Client: The target is a phage tail protein from Bacillaceae, possibly a single domain of it: MESEALAGWLGKFEIQIMRGDQLEIVKFPNLITDAWLNTVRDATMSATPMDLQIKYIALGKDDGTILPLAPSNTRLGNEVERKVFTKIEKDGTGVVKRTVNINSAEGNFHIKEIGIFAGSVATSALNSGILVARVFYDRDKDELESINIVRTDIVGRL

The starting design is a 72-residue minibinder: SFYSSYWKKYEKEAKEAYKKMKELLKKKDYEGLREYIKSLKFQVLAYVTQTYFPKFSKEDKKIIREINNELL

Predicted structure:
């Protein structure tokens, strides 16, 4: 018996926190939502183009008390703020890096969750779009720091 | 529903990984922990990190983050 080689979508975060002259880096992987996997499947079934652009990082306050983390999630439990990715780079076969800076004036609350939203229905409206990934995170951010979020999405042969 | 999600496929392995990681952390066997995490399938590590990470102590979370930073 063998596990077949996986073709899949993997995601990971690199969070870079700059506070004064200090740099803190945290890296963690995540699993992709059912909604996003089904969206990708559906896009391959239709001749009609679908907007699959991954557009927003989203920050929220839910530690899972409102909405437990599950692959069936379609939203954050308590989204507070979102920002469009500003740097988008190819990083090898099937790999995209996306970066957003959450500056000293932004994201100044106890961040408990991070989400990634995609598609034509993803706008500045909170919890809009197709949820690609949701993770718990625990950072009480204030105006004395800025945070770069580097999101890597890998579509590949595993 | 009867949906067999991508996450559910790895649920059992992730639970076992959580238990093993807790055991290694209790022993303060950080080299063993690093090698164990390195041996995990990416999906299993992702599951543990997303589902079980809140259950680790603050000190254990810091150690796991240092290892993840090295490996990822």
């Amino acid at each position: 018996m063998e596990s077949e080689a996986l073709a899949g979508w993997l995601g990971k975060f690199e969070i870079q926190i700059m506070r004064g002259d200090q740099l803190e880096i945290v890296k963690f992987p995540n699993l992709i939502t059912d909604a996003w996997l089904n969206t990708v499947r559906d896009a391959t079934m239709s001749a009609t183009p679908m907007d699959l652009q991954i557009k927003y990082i989203a920050l929220g306050k839910d530690d899972g008390t409102i909405l437990p983390l599950a692959p069936s999630n379609t939203r954050l439990g308590n989204e507070v703020e979102r920002k469009v990715f500003t740097k988008i780079e190819k990083d090898g076969t099937g790999v995209v890096k996306r970066t957003v800076n959450i500056n000293s004036a932004e994201g100044n609350f106890h961040i408990k969750e991070i989400g990634i939203f995609a598609g034509s229905v993803a706008t500045s409206a909170l919890n809009s779009g197709i949820l690609v990934a949701r993770v718990f995170y625990d950072r009480d951010k204030d105006e004395l720091e800025s945070i770069n979020i580097v999101r890597t999405d890998i579509v590949g042969r595993l | 529903s009867f949906y067999s999600s991508y996450w559910k496929k790895y649920e059992k392995e992730a639970k076992e990984a959580y238990k093993k990681m807790k055991e290694l952390l209790k022993k303060k066997d950080y080299e063993g922990l690093r090698e164990y995490i390195k041996s995990l399938k990416f999906q299993v590590l992702a599951y543990v990190t997303q589902t079980y990470f809140p259950k680790f102590s603050k000190e254990d979370k810091k150690i796991i983050r240092e290892i993840n930073n090295e490996l990822l």

Where does it sit?

Consultant: Every structure and binding effect we discuss is computed, not measured. The site centres on the target stretch from I25 to I32, flanked by L10, L37, L69 and R134 to F136. The binder's third helix lies over target P29, N30 and L31, its first helix also reaches L31, and its fourth helix and tail follow the strand from I25 to P29. This design is our first reference, meaning the best so far, to which substitutions are made.

Client: Does F to W at position 42 bring stronger predicted binding than the reference?

Consultant: No, predicted binding weakens. Binder F42, in the third helix, rests against target L10 and P29. With tryptophan, no reliable bound arrangement emerges, perhaps because the larger ring fits poorly.

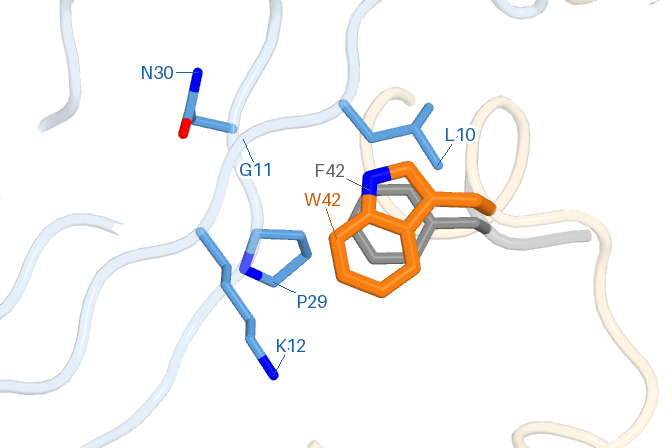
F to W at position 42 near target L10 and P29, with the old side chain gray, the new one orange and target residues blue. In every panel, a dashed line is a polar contact in that particular model; the text goes by what most predictions agree on, which may be fewer bonds.

Client: Which describes the variant with T to V at position 49, a stronger binder or a weaker one?

Consultant: Neither; it is predicted to bind about equally, so threonine stays. Both similarly sized side chains meet target P29 from the third helix, suggesting the hydroxyl is dispensable. Elsewhere, binder F42 gains contact with target G11 and binder Q50 hydrogen-bonds to the target's R134 backbone, while binder W7 leaves target L69.

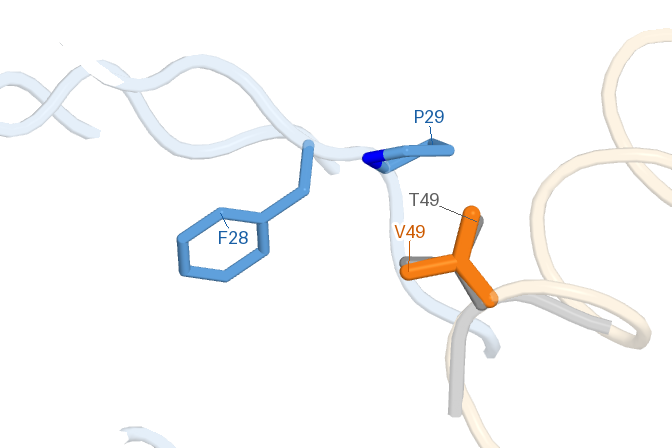
T to V at position 49, beside target F28 and P29.

Client: How does combining S to R at position 5, L to I at position 45 and L to K at position 72 stack up?

Consultant: Behind the reference in predicted binding. Binder S5 only grazes the target and L45 touches target P29, while the terminal L72 covers target K27, F28 and P29. The variant cannot be placed reliably. Lysine near target K12 and K27 may be repelled, but no substitution is isolated.

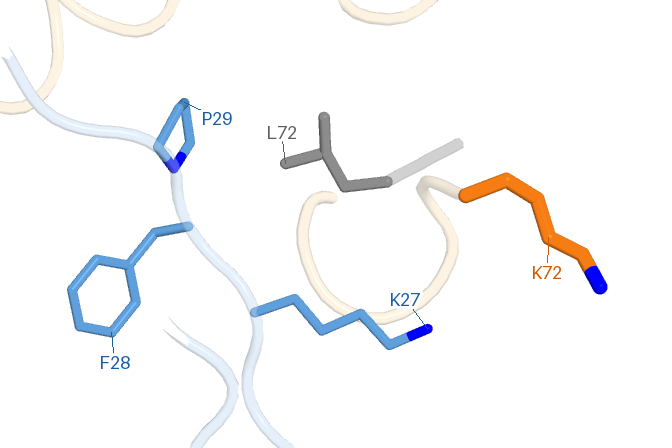
L to K at position 72, beside target K27, F28 and P29.

Client: True or false: Y to Q at position 6 weakens binding.

Consultant: False; predicted binding barely shifts, and tyrosine stays. In the first helix, binder Y6 touches target L31 and L37, whereas glutamine keeps only L37. The ring seems to add little.

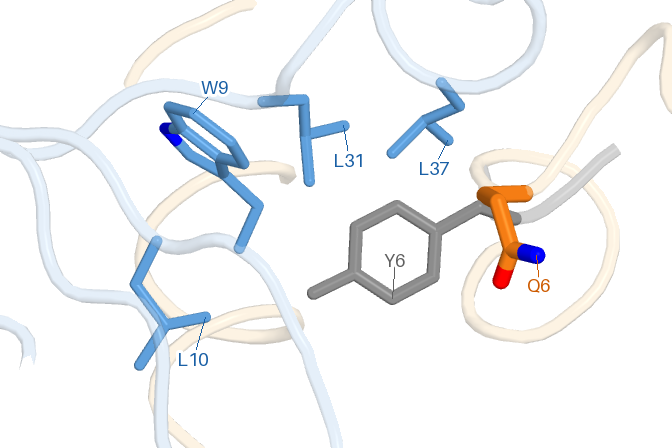
Y to Q at position 6, near target L31 and L37.

Client: Does Q to R at position 50 strengthen binding?

Consultant: No, modelled binding weakens. Binder Q50, in the third helix, hydrogen-bonds to the target's P29 backbone and nestles among target N30, L69 and V135. Arginine leaves the complex uncertain; a longer, charged side chain may not suit that niche.

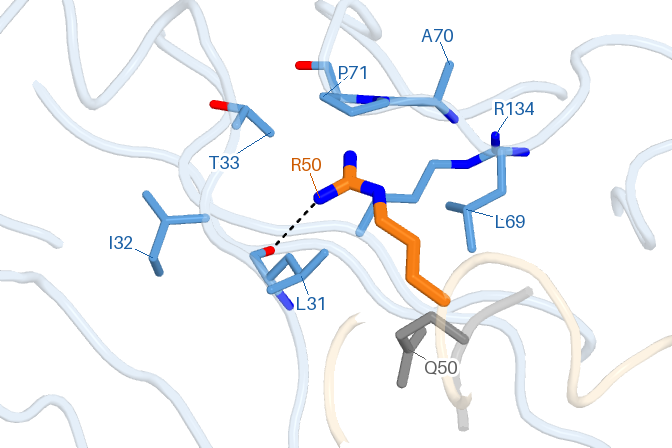
Q to R at position 50, near target L31, L69 and R134.

Client: With Y to F at position 10 and L to A at position 72, is the binder stronger or weaker?

Consultant: Weaker, by prediction, with no dependable placement. Binder Y10, in the first helix, has no lasting target contact. Alanine would remove most of the nonpolar surface that binder L72 lays on target K27 to P29. That is a plausible cause, though the two effects cannot be separated.

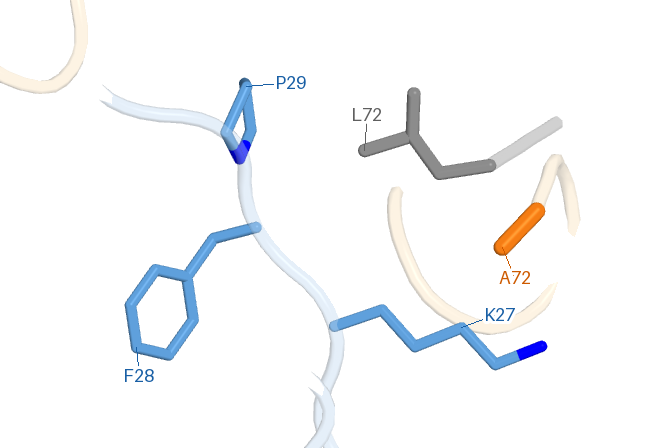
L to A at position 72, beside target K27, F28 and P29.

Client: How does N to E at position 68 compare with the reference?

Consultant: Roughly level in predicted binding, so it is not kept. Binder N68, in the fourth helix, brushes target K27, and glutamate only skims K27, F28 and P29. Despite the opposite charges, no salt bridge appears, and contacts elsewhere are both gained and lost.

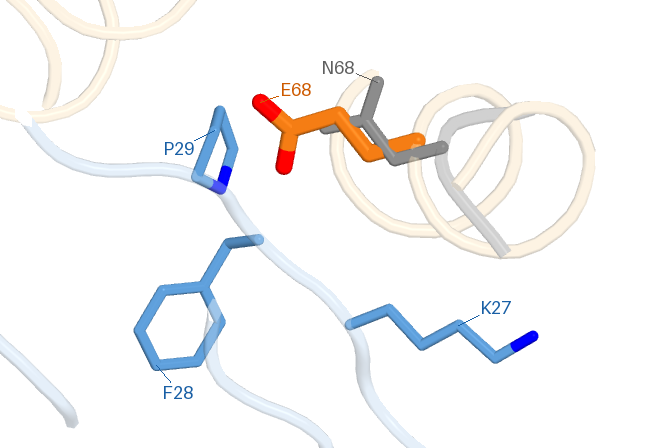
N to E at position 68, near target K27, F28 and P29.

Client: True or false: Q to W at position 43, Q to M at position 50 and N to W at position 69 together weaken binding.

Consultant: True, it is predicted to weaken, and the bound geometry becomes unclear. Binder Q43 touches target L10, while binder Q50 and N69 hydrogen-bond to the target backbone, the latter at I25 and K27. Losing those amides or adding bulk could each be responsible.

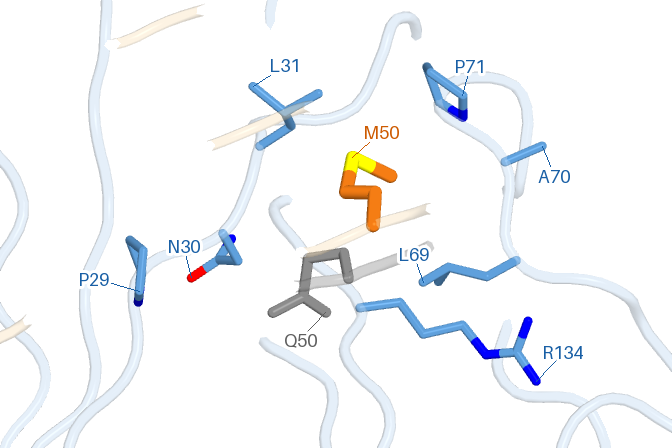
Q to M at position 50, near target P29, N30 and L69.

Client: Does Q to W at position 50 improve binding?

Consultant: No, computed binding weakens, with no trustworthy placement. Tryptophan probably cannot match glutamine's fit by target N30 and L69 or its backbone hydrogen bond. Since tryptophan is neutral, size may be the problem it shares with arginine.

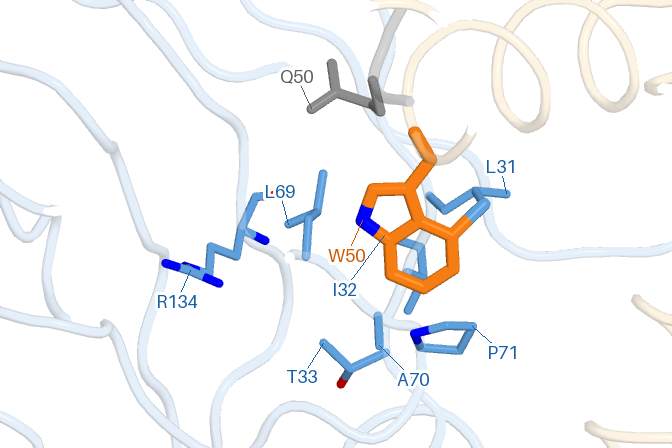
Q to W at position 50, near target L31, L69 and R134.

Client: Does A to L at position 46 give a stronger binder or a weaker one?

Consultant: A weaker one, as modelled. Binder A46 sits in the third helix directly against target P29, N30 and L31. Leucine yields no convincing complex, suggesting there is room for little more than a methyl group.

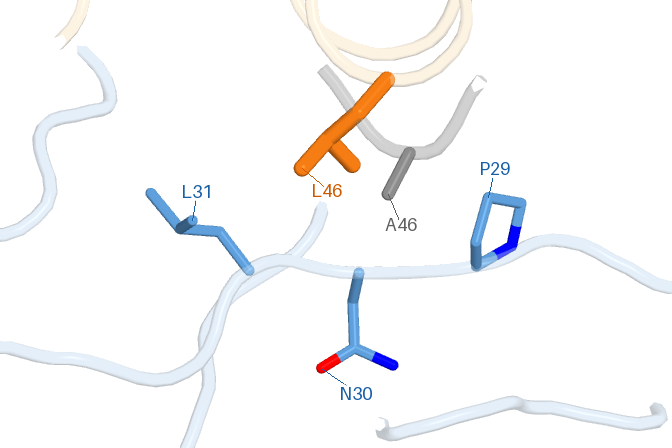
A to L at position 46, beside target P29, N30 and L31.

Client: How does L to W at position 72 stack up?

Consultant: Behind the reference in predicted binding. Binder L72 covers target K27 to P29, and its backbone hydrogen-bonds to target K12. With tryptophan the binder's placement is doubtful, so extra nonpolar bulk apparently does not help here.

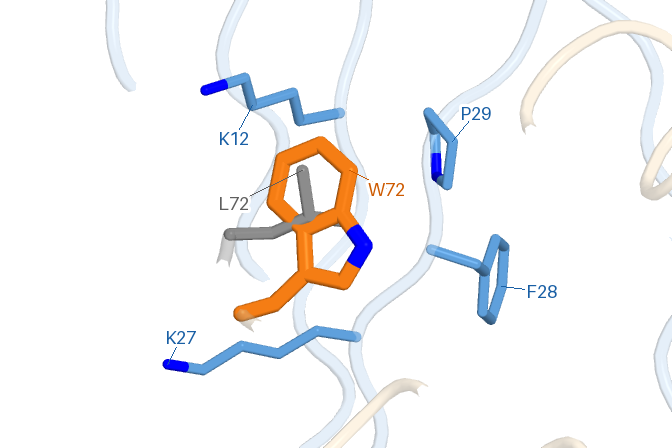
L to W at position 72, near target K12, K27, F28 and P29.

Client: True or false: R to Q at position 65 weakens binding.

Consultant: False, it is predicted to strengthen, and this variant becomes the reference. In the fourth helix, binder R65 leans on target V26. Glutamine keeps that contact and adds a hydrogen bond to the target's K27 backbone; an amide plausibly suits the strand's exposed backbone. Binder Q50 also gains a bond to the target's R134 backbone, though binder N69 loses contact with target V26.

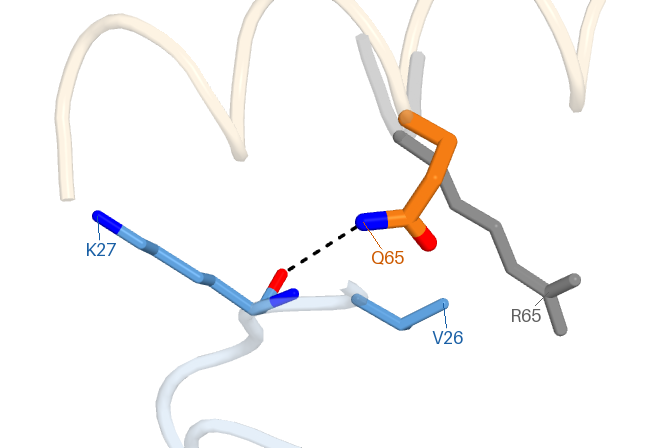
R to Q at position 65, beside target V26 and K27.

Client: Do F to Y at position 42, Q to R at position 65 and N to L at position 68 together strengthen binding?

Consultant: No, predicted binding weakens. Binder Y42 adds a hydrogen bond to the target's G11 backbone, but binder R65 has no stable contact and L68 merely grazes target K27. The binder shifts, and its first helix loses contacts with target L37, I32 and A70. These losses may outweigh the new bond.

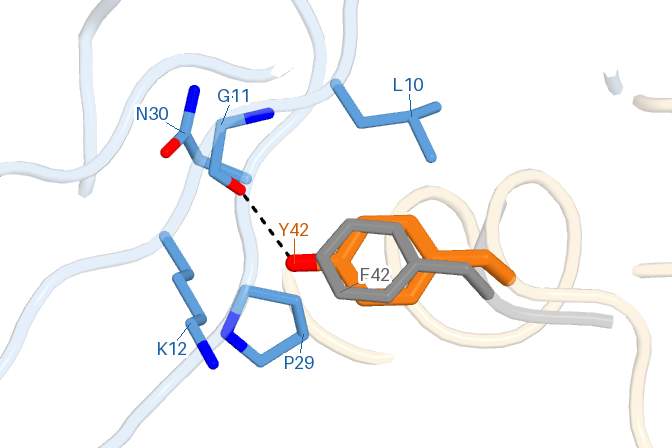
F to Y at position 42, near target L10, G11 and P29.

Client: With binder Q65 in place, does F to W at position 42 make a stronger binder or a weaker one?

Consultant: Again a weaker one, by prediction. Tryptophan keeps phenylalanine's contacts with target L10 and P29 and reaches K12, but binder Y6 loses target L37 and binder Q43 loses target L10. The larger ring may be accommodated at the expense of contacts elsewhere.

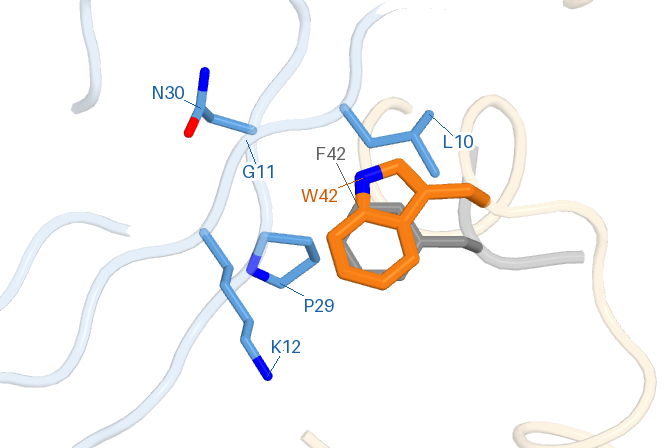
F to W at position 42, near target L10, K12 and P29.

Client: How does Q to R at position 50 fare against this reference?

Consultant: Far behind in predicted binding. Binder Q50 now hydrogen-bonds to the target backbone at L31 and R134, and arginine gives no credible complex. Glutamine's amide both donates and accepts hydrogen bonds, whereas arginine's larger side chain only donates, which may prevent that bridging.

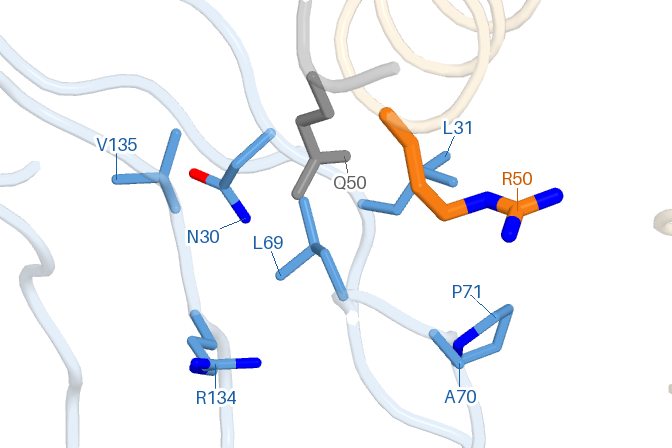
Q to R at position 50, near target N30, L31 and R134.

Client: True or false: N to L at position 68 alone weakens binding.

Consultant: False, modelled binding strengthens, and L68 joins the reference. Either side chain only brushes target K27, so the contacts do not explain the gain. It does suggest that the earlier variant containing L68 suffered from its other substitutions.

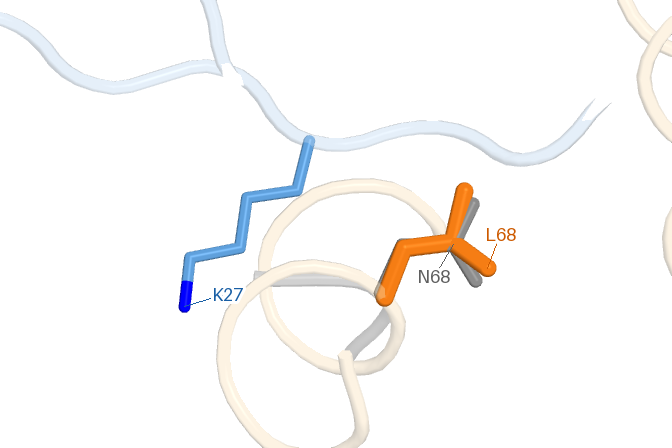
N to L at position 68, near target K27.

Client: Do F to M at position 42 and I to V at position 64 bring stronger binding?

Consultant: Yes, stronger binding is predicted, and both are carried forward. Methionine retains target L10 and P29 but not G11, which phenylalanine touches in the reference. Position 64, in the fourth helix, has no lasting target contact either way. Binder P54 gains target F136, while binder Q43, L45 and L72 each lose an interaction. Flexible methionine may fit more easily, but neither substitution can be credited alone.

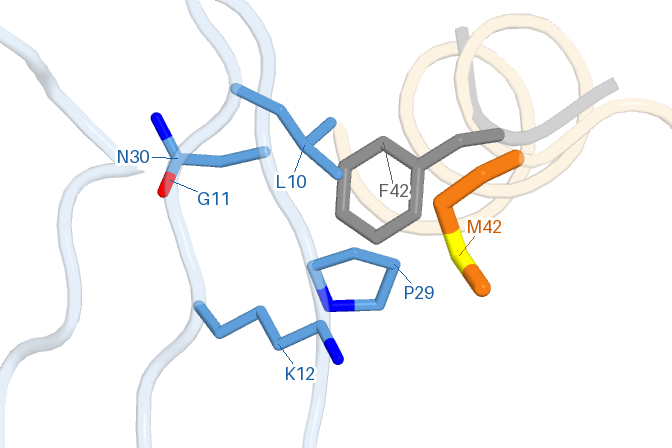
F to M at position 42, near target L10, G11 and P29.

Client: With S to G at position 1, T to V at position 49 and L to V at position 72, is the binder stronger or weaker?

Consultant: Stronger, as computed, so all three are kept. Binder position 1 makes no stable target contact. Binder V49 gives up the hydrogen bond that threonine now makes to the target's P29 backbone, but touches both F28 and P29. Binder V72 keeps target K27 to P29 and adds K12. Binder L45 regains target P29, while binder P54 loses target F136. Compact nonpolar groups may fit this strand better, although V49 alone made little difference earlier and the credit cannot be divided.

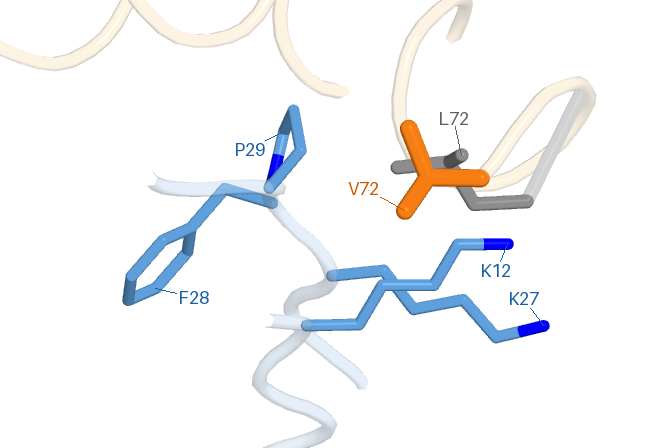
L to V at position 72, near target K12, K27, F28 and P29.

Client: Which design is best overall?

Consultant: That last variant, which has a confidently modelled interface and is predicted to bind far better than the start: GFYSSYWKKYEKEAKEAYKKMKELLKKKDYEGLREYIKSLKMQVLAYVVQTYFPKFSKEDKKIVQEILNELV

It carries G1, M42, V49, V64, Q65, L68 and V72.

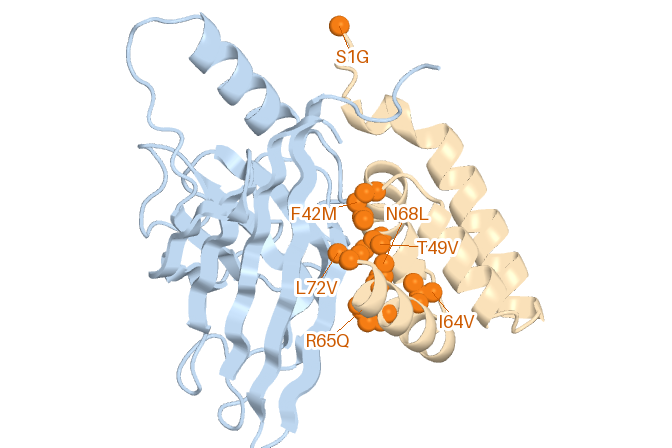
The whole final complex, with the target pale blue, the binder pale orange and side chains that differ from the start as orange spheres.

Client: So what does this target want from a binder?

Consultant: The predictions favor neutral amides that hydrogen-bond to the target backbone: binder Q50 to target L31 and R134, binder Q65 to target K27, and binder N69 to target I25 and K27, though N69 is never varied alone.

Around target P29, they favor modest nonpolar side chains, with a tiny A46 at the centre and binder M42, L45, V49 and V72 around it. Binder W7 and Y47 cover target L31, and binder K41 forms a salt bridge with target E4, all untested by substitution. Binder position 6 tolerates glutamine, and leucine is favored at 68 despite minimal contact.

They argue against tryptophan at binder positions 42, 50 and 72, leucine at 46, and arginine at 50 or 65. On this surface, close fit and backbone hydrogen bonds appear to count for more than added bulk.